# Fitting an antibody to the surface of FliW

The binder covers a patch of the bacterial flagellar assembly factor FliW where short helices, strands and loops bring hydrophobic side chains together with several glutamates. It is an antibody Fv, numbered sequentially along each chain, and its residues are always marked heavy or light.

Target sequence: MKRYVFIEETAYAPFLWMQSLEDPHLCFVVVNPLEFLASYQIDVKPVEIQSLELSDLSQARILSIVVVREDPALITANLQGPLIINPATCQGKQVVLLTDRYHTRHYILQEAGQLQSEAPDTRGE

Starting design: VH: EVQLVESGGGLVQPGGSLRLSCAASGFTSGLFSMTWVRQAPGKGLEWIGYIRLYDGNAYYASWAKSRSTISRDTSKNTVYLQMGSLRAEDMAVYYCARTIPILRGRLDAWGQGTTVTVSS VL: AIRMTQSPSSFSASTGDRVTITCQASESISNELSWYQQKPGKAPKLLIYYASKLQSGVPSRFSGSGSGTDFTLTISSLQPEDFATYYCAQFDDSSTLSIVFGGGTKVEIK

Folding the sequences together gives this model.
Amino acid sequence: MKRYVFIEETAYAPFLWMQSLEDPHLCFVVVNPLEFLASYQIDVKPVEIQSLELSDLSQARILSIVVVREDPALITANLQGPLIINPATCQGKQVVLLTDRYHTRHYILQEAGQLQSEAPDTRGE
Amino acid sequence: EVQLVESGGGLVQPGGSLRLSCAASGFTSGLFSMTWVRQAPGKGLEWIGYIRLYDGNAYYASWAKSRSTISRDTSKNTVYLQMGSLRAEDMAVYYCARTIPILRGRLDAWGQGTTVTVSS
Amino acid sequence: AIRMTQSPSSFSASTGDRVTITCQASESISNELSWYQQKPGKAPKLLIYYASKLQSGVPSRFSGSGSGTDFTLTISSLQPEDFATYYCAQFDDSSTLSIVFGGGTKVEIK
């Protein structure tokens, strides 16, 4: 069982920190993917929604994990593995989408803010 | 590439108002903040205010707050500065600049500026 | 509000000189200071952020140092294109989210 707290600061909106309560060195930057990709769609098995005590995704909070780099052109978000959170129960999980439309490394601050991913990753694997 | 283009400068009369535009390309609405900075002839840089594109909330320097409005039009990817009760000291080049909230402490892209002249 | 004092306001230097510009905050700002270069008729250009981090594309002859209240921009070997005005800036962490610029330092050819 891993527990997290979300930290919001006015200066950093719309980004949030997801800080582990068990490991003070474990913290993630997260953002609602609709802030940079309005066409983002969640396609998951119904069991994933049911396990969070959700009847549908309209009540869920959706967040993507961001990898922050000093060069803003290299900042990425994981659009294939979003966090789905039931705000009523404060339970959440990372799910893997059924579609192959998205990847784990989408550049979110590059020109036009389009859904840009790395070319198929053929190195570093 | 990120480009910021200011427009709307020109000759205005004392007591008049200005409405400047900053058209942006190459960035995603909601992830950035946009800043207005001015520079009077021969003087330094002076912060006016900025707007969070996420929710449209704007923040102002104390001297600007009573006569300025910063707003956005997300459909045109444009931010605006409106300022009333203009005086000679408002004569300046007006710049827009961008910051990335998660990478605070820098204005990493600037427009070329638009010049406002206040004649007496 | 925080005040930023730059010194000197101007000075003359020769190509090849080591140039040092200072910026002092009226209270501690940790490392939340940036440096900008502005040439006549042009917009400012970001050089240094977080007191010491070099912006992409900026030559390595530029460096920043300091923390707290006292900050320094150094140009290790001045080039002809470096004659310009330099500004420090602080981002206020308060709810106002304000930005405070120093008064500028003009570097002129001797």
């Amino acid at each position: 069982m891993k527990r997290y707290v979300f930290i919001e600061e006015t200066a950093y909106a719309p980004f949030l920190w997801m800080q582990s309560l068990e490991d003070p060195h474990l913290c993630f930057v997260v953002v609602n993917p609709l802030e940079f990709l309005a066409s983002y769609q969640i396609d998951v098995k119904p069991v994933e929604i049911q396990s969070l005590e959700l009847s549908d995704l309209s009540q869920a909070r959706i967040l993507s994990i961001v990898v922050v780099r000093e060069d803003p052109a290299l900042i990425t978000a994981n659009l294939q593995g979003p966090l789905i959170i039931n705000p009523a129960t404060c339970q959440g999980k990372q799910v893997v989408l059924l579609t192959d439309r998205y990847h784990t490394r989408h550049y979110i601050l590059q020109e036009a803010g389009q859904l840009q991913s790395e070319a198929p990753d053929t190195r570093g694997e | 590439e990120v480009q910021l283009v200011e427009s709307g400068g020109g000759l205005v009369q004392p007591g008049g108002s200005l409405r400047l535009s900053c058209a942006a390309s190459g960035f995603t609405s909601g992830l950035f903040s946009m800043t207005w900075v001015r520079q009077a002839p021969g003087k330094g840089l002076e912060w006016i205010g900025y707007i969070r594109l996420y929710d449209g909330n704007a923040y102002y320097a104390s001297w600007a707050k009573s006569r300025s409005t910063i707003s956005r039009d997300t459909s045109k990817n444009t931010v605006y500065l409106q300022m009333g009760s203009l005086r000679a000291e408002d004569m300046a080049v007006y710049y827009c600049a961008r910051t990335i909230p998660i990478l605070r402490g820098r204005l990493d892209a600037w427009g070329q500026g638009t010049t406002v002249t206040v004649s007496s | 509000a925080i005040r930023m004092t730059q010194s000197p306001s101007s000075f003359s230097a020769s190509t090849g000189d080591r140039v040092t510009i200072t910026c002092q905050a009226s209270e501690s700002i940790s490392n939340e200071l940036s440096w900008y270069q502005q040439k006549p008729g042009k917009a400012p250009k970001l050089l240094i952020y977080y007191a010491s981090k070099l912006q992409s594309g900026v030559p390595s002859r530029f460096s920043g140092s300091g923390s707290g209240t006292d900050f320094t921009l150094t140009i290790s070997s001045l080039q002809p294109e470096d004659f310009a005005t330099y500004y420090c800036a602080q981002f206020d962490d308060s709810s106002t989210l304000s930005i405070v610029f120093g008064g500028g330092t003009k570097v002129e050819i001797k």

Nothing here is tested at the bench: structures and effects on binding all come from computation.

## Step 1

Heavy R52 hydrogen-bonds to the backbone of target T10, and heavy I102 packs against target F15, W17 and V29. What outcome is expected for heavy R52→E/I102→V relative to the starting design?

Prediction: Binding is likely much impaired. No reliable complex emerges. Glutamate cannot donate arginine's hydrogen bond and valine fills less space, so either could be responsible.

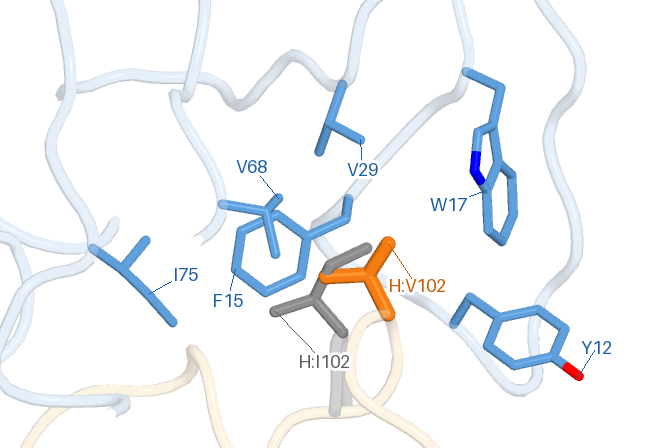
Heavy I102→V near target F15, W17 and V29, with the old side chain gray, the new one orange and target residues blue. Only one of the repeated predictions is pictured each time, with dashes for its possible hydrogen bonds; only those that persist from model to model count as bonds in the text.

## Step 2

Heavy F32 rests on target L109, and heavy L103 on target P72 and I75. Is it true that heavy F32→Y/L103→P would leave binding unaffected?

Prediction: No, binding would drop sharply. The binder cannot be placed with confidence. Tyrosine keeps the aromatic ring, so suspicion falls on proline, which may distort CDR-H3.

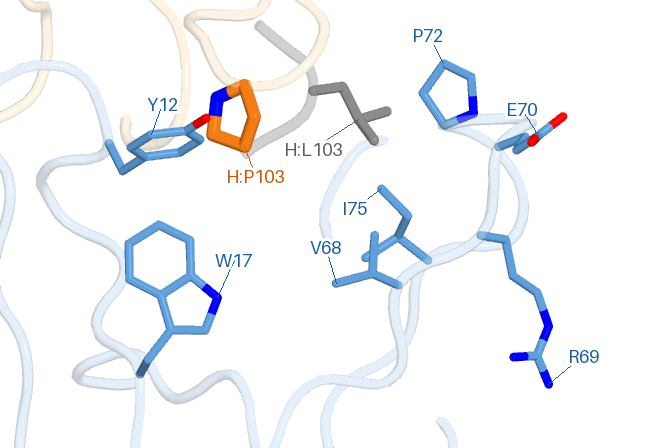
Heavy L103→P, laid onto the earlier design's pose, near target P72 and I75.

## Step 3

Heavy G30 grazes target P14 and E35, while heavy G105 has no lasting contact. Does heavy G30→R/G105→P reduce binding?

Prediction: No, binding holds. Heavy R30 forms a salt bridge with target E35, but losses elsewhere, including heavy I100 against target L109, may offset it. The starting design remains the current lead.

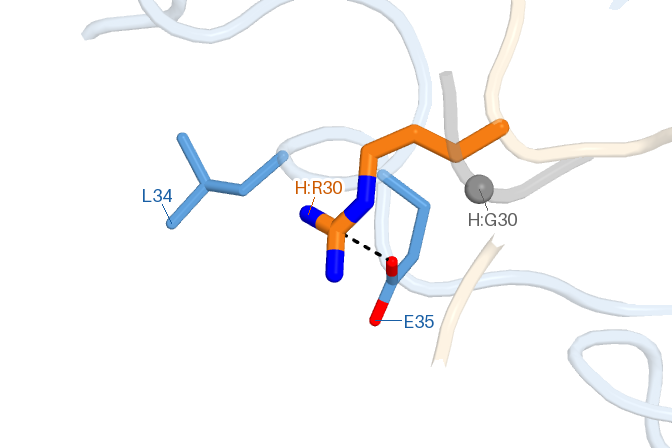
Heavy G30→R beside target L34 and E35.

## Step 4

Heavy G30 skims target P14 and E35, light D93 makes no stable contact, and light L97 lies against target T10 and A11. If you tried heavy G30→R with light D93→T/L97→G, what would you anticipate?

Prediction: An improvement, and all three mutations enter the current lead. Light T93 packs on target A11 and Y12, and light T96 reaches target T10, while light G97 and heavy R30 only brush the surface. Shedding charge and bulk may let CDR-L3 settle closer, though no mutation is isolated.

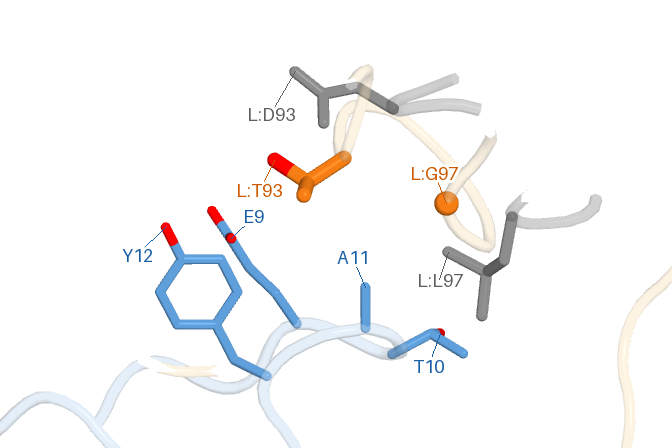
Light D93→T/L97→G beside target T10, A11 and Y12.

## Step 5

Heavy R30 grazes target L34 and E35, heavy R52 meets target T10 and A13, and light T96 touches target T10. How should heavy R30→S/R52→Q with light T96→P compare with the current lead?

Prediction: Binding is likely impaired. Heavy S30 bonds to the backbone of target E35, and light P96 packs on target T10 and A11. Heavy Q52 keeps the bond to target T10 but loses A13. Removing two positive charges near an acidic surface may be the cost.

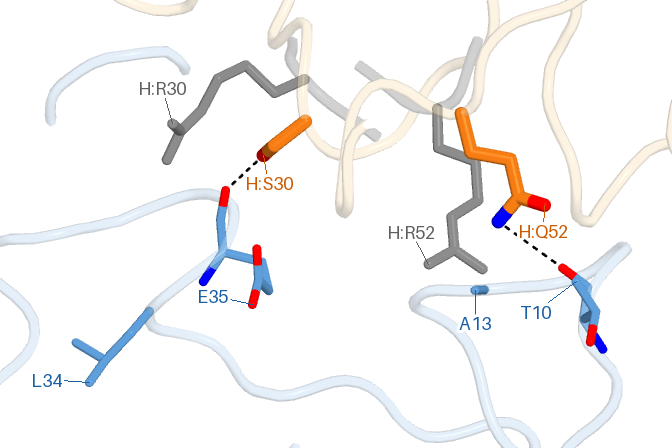
Heavy R30→S/R52→Q with target T10, A13, L34 and E35.

## Step 6

Heavy I102 nestles against target F15, V29 and V68, and light S95 lightly touches target T10. Is it true that heavy I102→L with light S95→E would leave binding unaffected?

Prediction: No, binding would drop. Heavy L102 keeps the same partners and light E95 holds none, so contacts explain little. Leucine's different branching or the added negative charge may fit poorly.

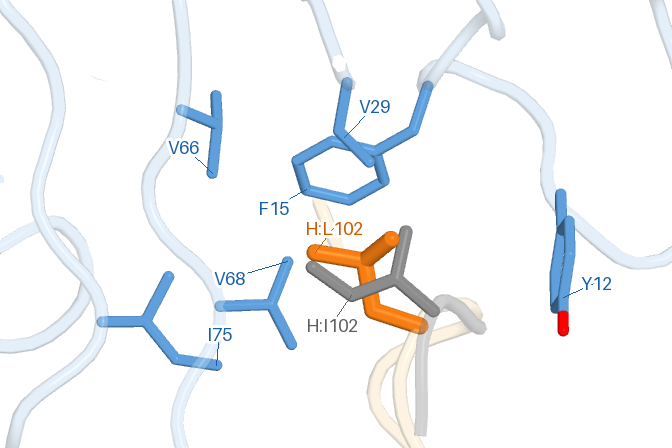
Heavy I102→L among target F15, V29 and V68.

## Step 7

Heavy P101 packs on target Y12 and F15, while heavy R104 packs on and hydrogen-bonds to target Y12. Does heavy P101→K/R104→K reduce binding?

Prediction: Yes, severely. No dependable pose remains. The second mutation preserves charge, whereas the first puts a flexible, charged residue against aromatic rings, making it the likelier cause.

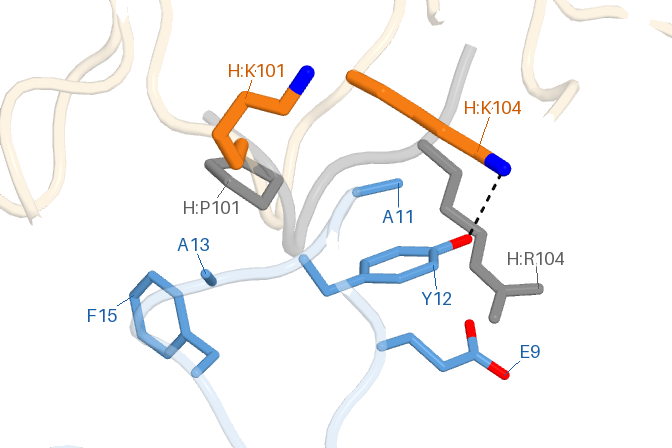
Heavy P101→K/R104→K near target E9, Y12 and F15.

## Step 8

Heavy S29 skims target I108 and L109, heavy Y54 covers target A13, P14 and E35, and heavy P101 meets target Y12 and F15. What would you anticipate from heavy S29→L/Y54→R/P101→K?

Prediction: A steep decline. The binder's position is again uncertain. The lysine shared with step 7 suggests that this site needs proline's rigidity or nonpolar ring, although the other mutations may contribute.

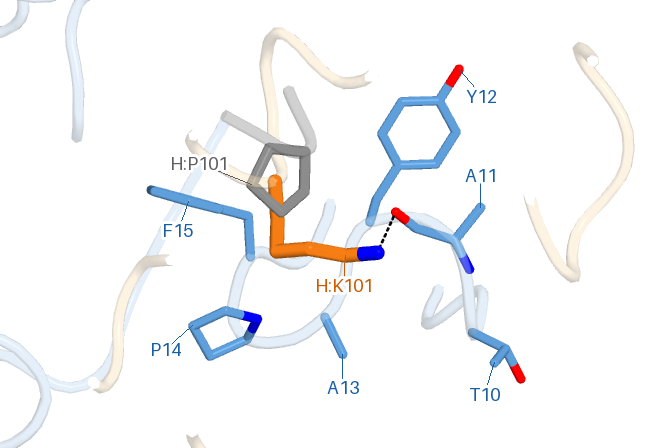
Heavy P101→K beside target Y12, A13 and F15.

## Step 9

Heavy F27 has no persistent target contact, and heavy R106 hydrogen-bonds to the backbone of target E70. What outcome is expected for heavy F27→A/R106→G?

Prediction: Binding is likely weaker than in the current lead. Neither replacement engages the target, and heavy I100 trades target F15 for P72. The lost hydrogen bond is a plausible cause, though removing phenylalanine could also loosen CDR-H1.

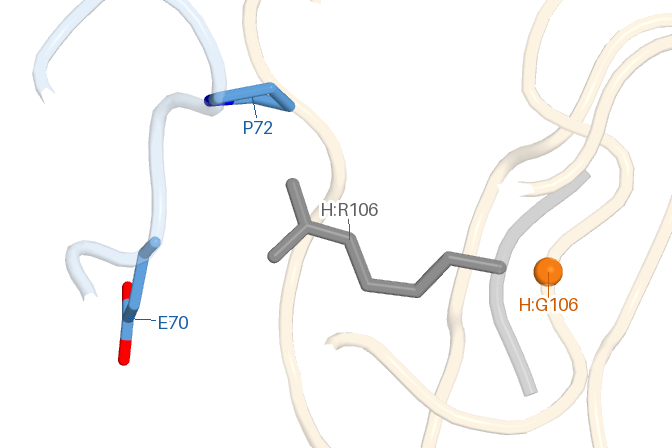
Heavy R106→G near target E70 and P72.

## Step 10

Heavy L31 sits among target P14, F15, F36, I108 and L109. Heavy L103 contacts target P72 and I75, and light E32 grazes target Y12. Is it true that heavy L31→M/L103→E with light E32→Y would leave binding unaffected?

Prediction: No, binding would fall steeply. No trustworthy complex forms. A negative charge on a hydrophobic patch near target E70 looks costly, and methionine may fit less snugly than leucine.

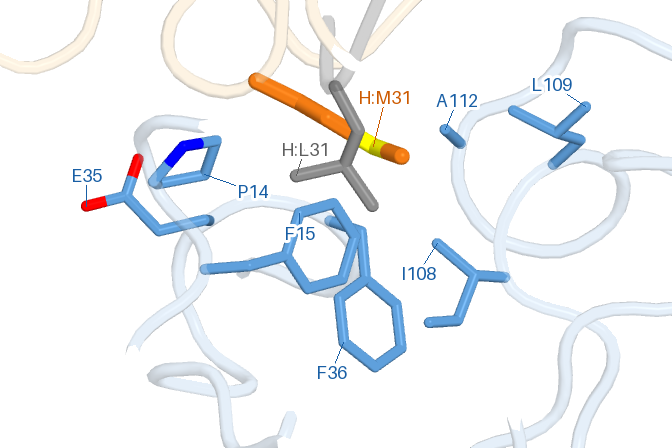
Heavy L31→M among target F15, F36, I108 and L109.

## Step 11

Heavy L31 occupies that same hydrophobic pocket, and light T96 rests on target T10. Does heavy L31→I with light T96→N reduce binding?

Prediction: Yes, it reduces it. Light N96 retains target T10. Heavy I31 loses target I108 and L109 as its loop gains hydrogen bonds to the backbone of target E35. These apparently do not repay the lost packing.

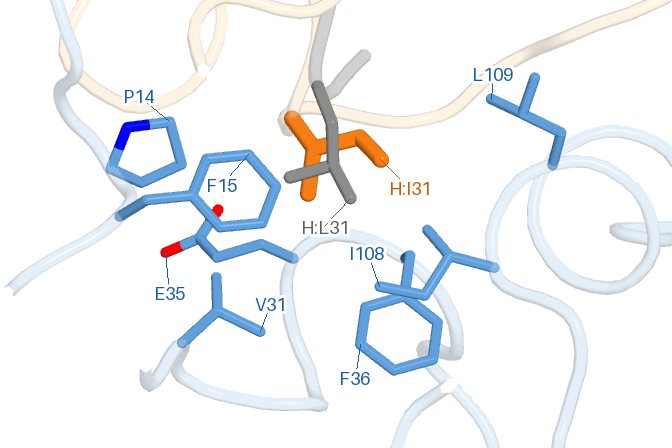
Heavy L31→I with target E35, F36, I108 and L109.

## Step 12

Heavy F32 packs on target L109, and heavy Y54 on target A13, P14 and E35. If you tried heavy F32→Y/Y54→N, what would you anticipate?

Prediction: An improvement, so both mutations join the current lead. Heavy Y32 keeps target L109, and heavy N54 retains only target P14. Heavy R30 now packs on target E35, while heavy V2 and R98 engage target E111, the latter through a salt bridge. The smaller asparagine may allow this reseating. Tyrosine's tolerance here also points to proline as the problem in step 2.

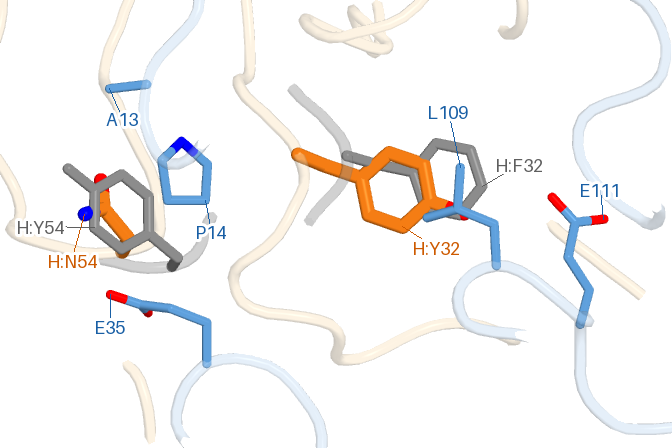
Heavy F32→Y/Y54→N with target P14, E35, L109 and E111.

## Step 13

Heavy L31 contacts target F15, F36, I108 and L109. Heavy R104 now forms a salt bridge with target E9 and packs on target Y12. How should heavy L31→F/R104→S compare with the current lead?

Prediction: Binding is likely much impaired. Heavy F31 touches more of the target, but heavy S104 loses its hold and heavy R30 releases target E35. Broken salt bridges and a crowded pocket could both contribute.

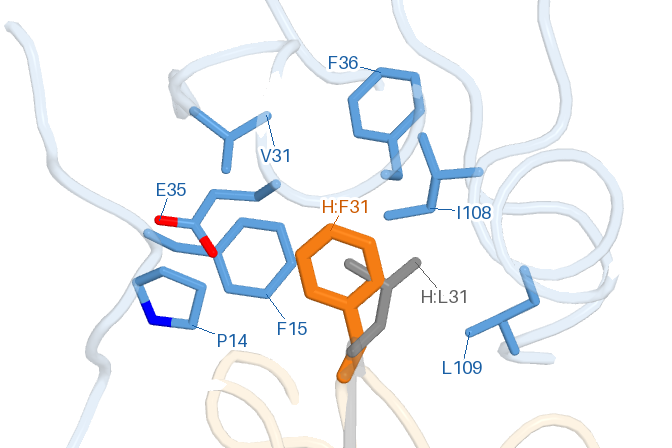
Heavy L31→F near target F15, F36 and L109, with the old binder laid onto the new pose.

## Step 14

Heavy L103 lies on target P72 and I75, and heavy R104 engages target E9 and Y12. Is it true that heavy L103→F/R104→K would leave binding unaffected?

Prediction: Yes, essentially unaffected, and neither mutation is kept. Heavy F103 spreads across target V68, R69, E70 and P72, while heavy V2 and R98 release target E111, perhaps cancelling any gain. Heavy K104 preserves arginine's contacts, suggesting that positive charge is what matters there.

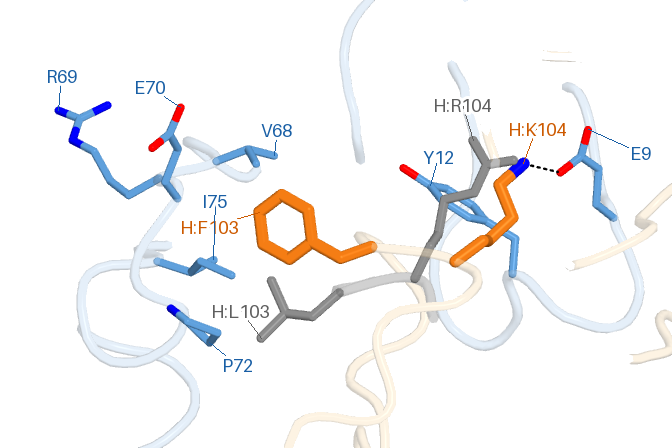
Heavy L103→F/R104→K with target E9, Y12, V68 and P72.

## Step 15

Heavy G26 brushes target E111 and A112, and heavy L103 meets target P72 and I75. Does heavy G26→A/L103→F reduce binding?

Prediction: No, it increases it, and both mutations enter the current lead. Heavy F103 again covers target V68, R69, E70 and P72. Heavy A26 makes no lasting contact, but heavy F27 takes over packing on target E111. The difference from step 14 may reflect a reshaped CDR-H1, the retained heavy R104, or both.

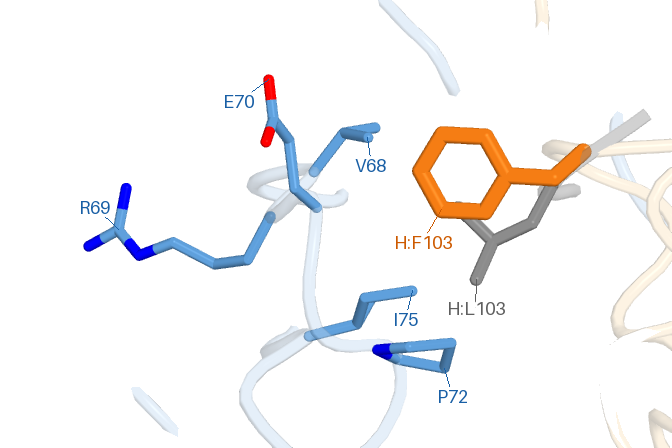
Heavy L103→F against target V68, R69, E70 and P72.

## Step 16

Heavy L31 packs on target F15, E35, F36, I108 and L109, heavy Y32 on target L109, and light G97 grazes target A11. What would you anticipate from heavy L31→F/Y32→W with light G97→A?

Prediction: A large decline. No credible pose is found. Every mutation adds bulk, and the phenylalanine shared with step 13 suggests overcrowding.

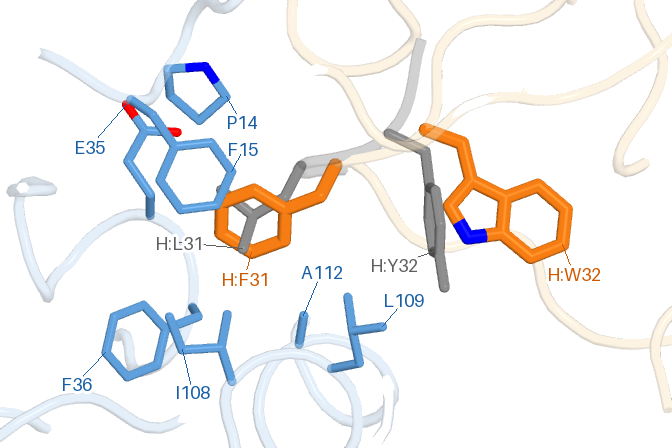
Heavy L31→F/Y32→W near target F15, F36 and L109.

## What FliW wants from a binder

The best design comes from step 15 and is predicted to bind far better than the start, with a confidently modelled interface. It carries heavy G26→A/G30→R/F32→Y/Y54→N/L103→F and light D93→T/L97→G.

Final design: VH: EVQLVESGGGLVQPGGSLRLSCAASAFTSRLYSMTWVRQAPGKGLEWIGYIRLNDGNAYYASWAKSRSTISRDTSKNTVYLQMGSLRAEDMAVYYCARTIPIFRGRLDAWGQGTTVTVSS VL: AIRMTQSPSSFSASTGDRVTITCQASESISNELSWYQQKPGKAPKLLIYYASKLQSGVPSRFSGSGSGTDFTLTISSLQPEDFATYYCAQFDTSSTGSIVFGGGTKVEIK

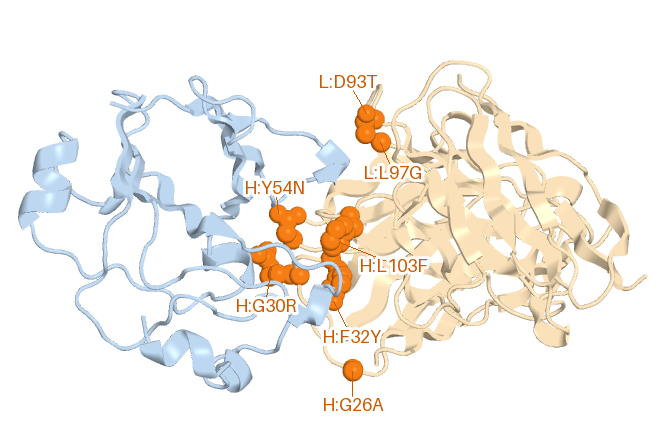
The final complex, with the target pale blue, the binder pale orange and side chains that differ from the start as orange spheres.

Because mutations always come in groups, single-position preferences are inferences. The predictions favor a precisely shaped hydrophobic core: heavy L31 against target F15, F36, I108 and L109, heavy P101 against target Y12 and F15, and heavy I102 against target F15, V29, V68 and I75. Heavy Y32 and F103 suit target L109 and the loop leading to P72, respectively.

Around this core, they favor positive side chains: heavy R30 at target E35, heavy R104 (or lysine) at target E9, and heavy R52 and R106 bonding to the backbone of target T10 and E70. Small, uncharged residues appear to suit heavy 54 and light 93 and 97.

The predictions argue against replacing heavy L31 or I102 even with close relatives, putting lysine at heavy 101 or proline or glutamate at heavy 103, and stripping positive charge from the rim.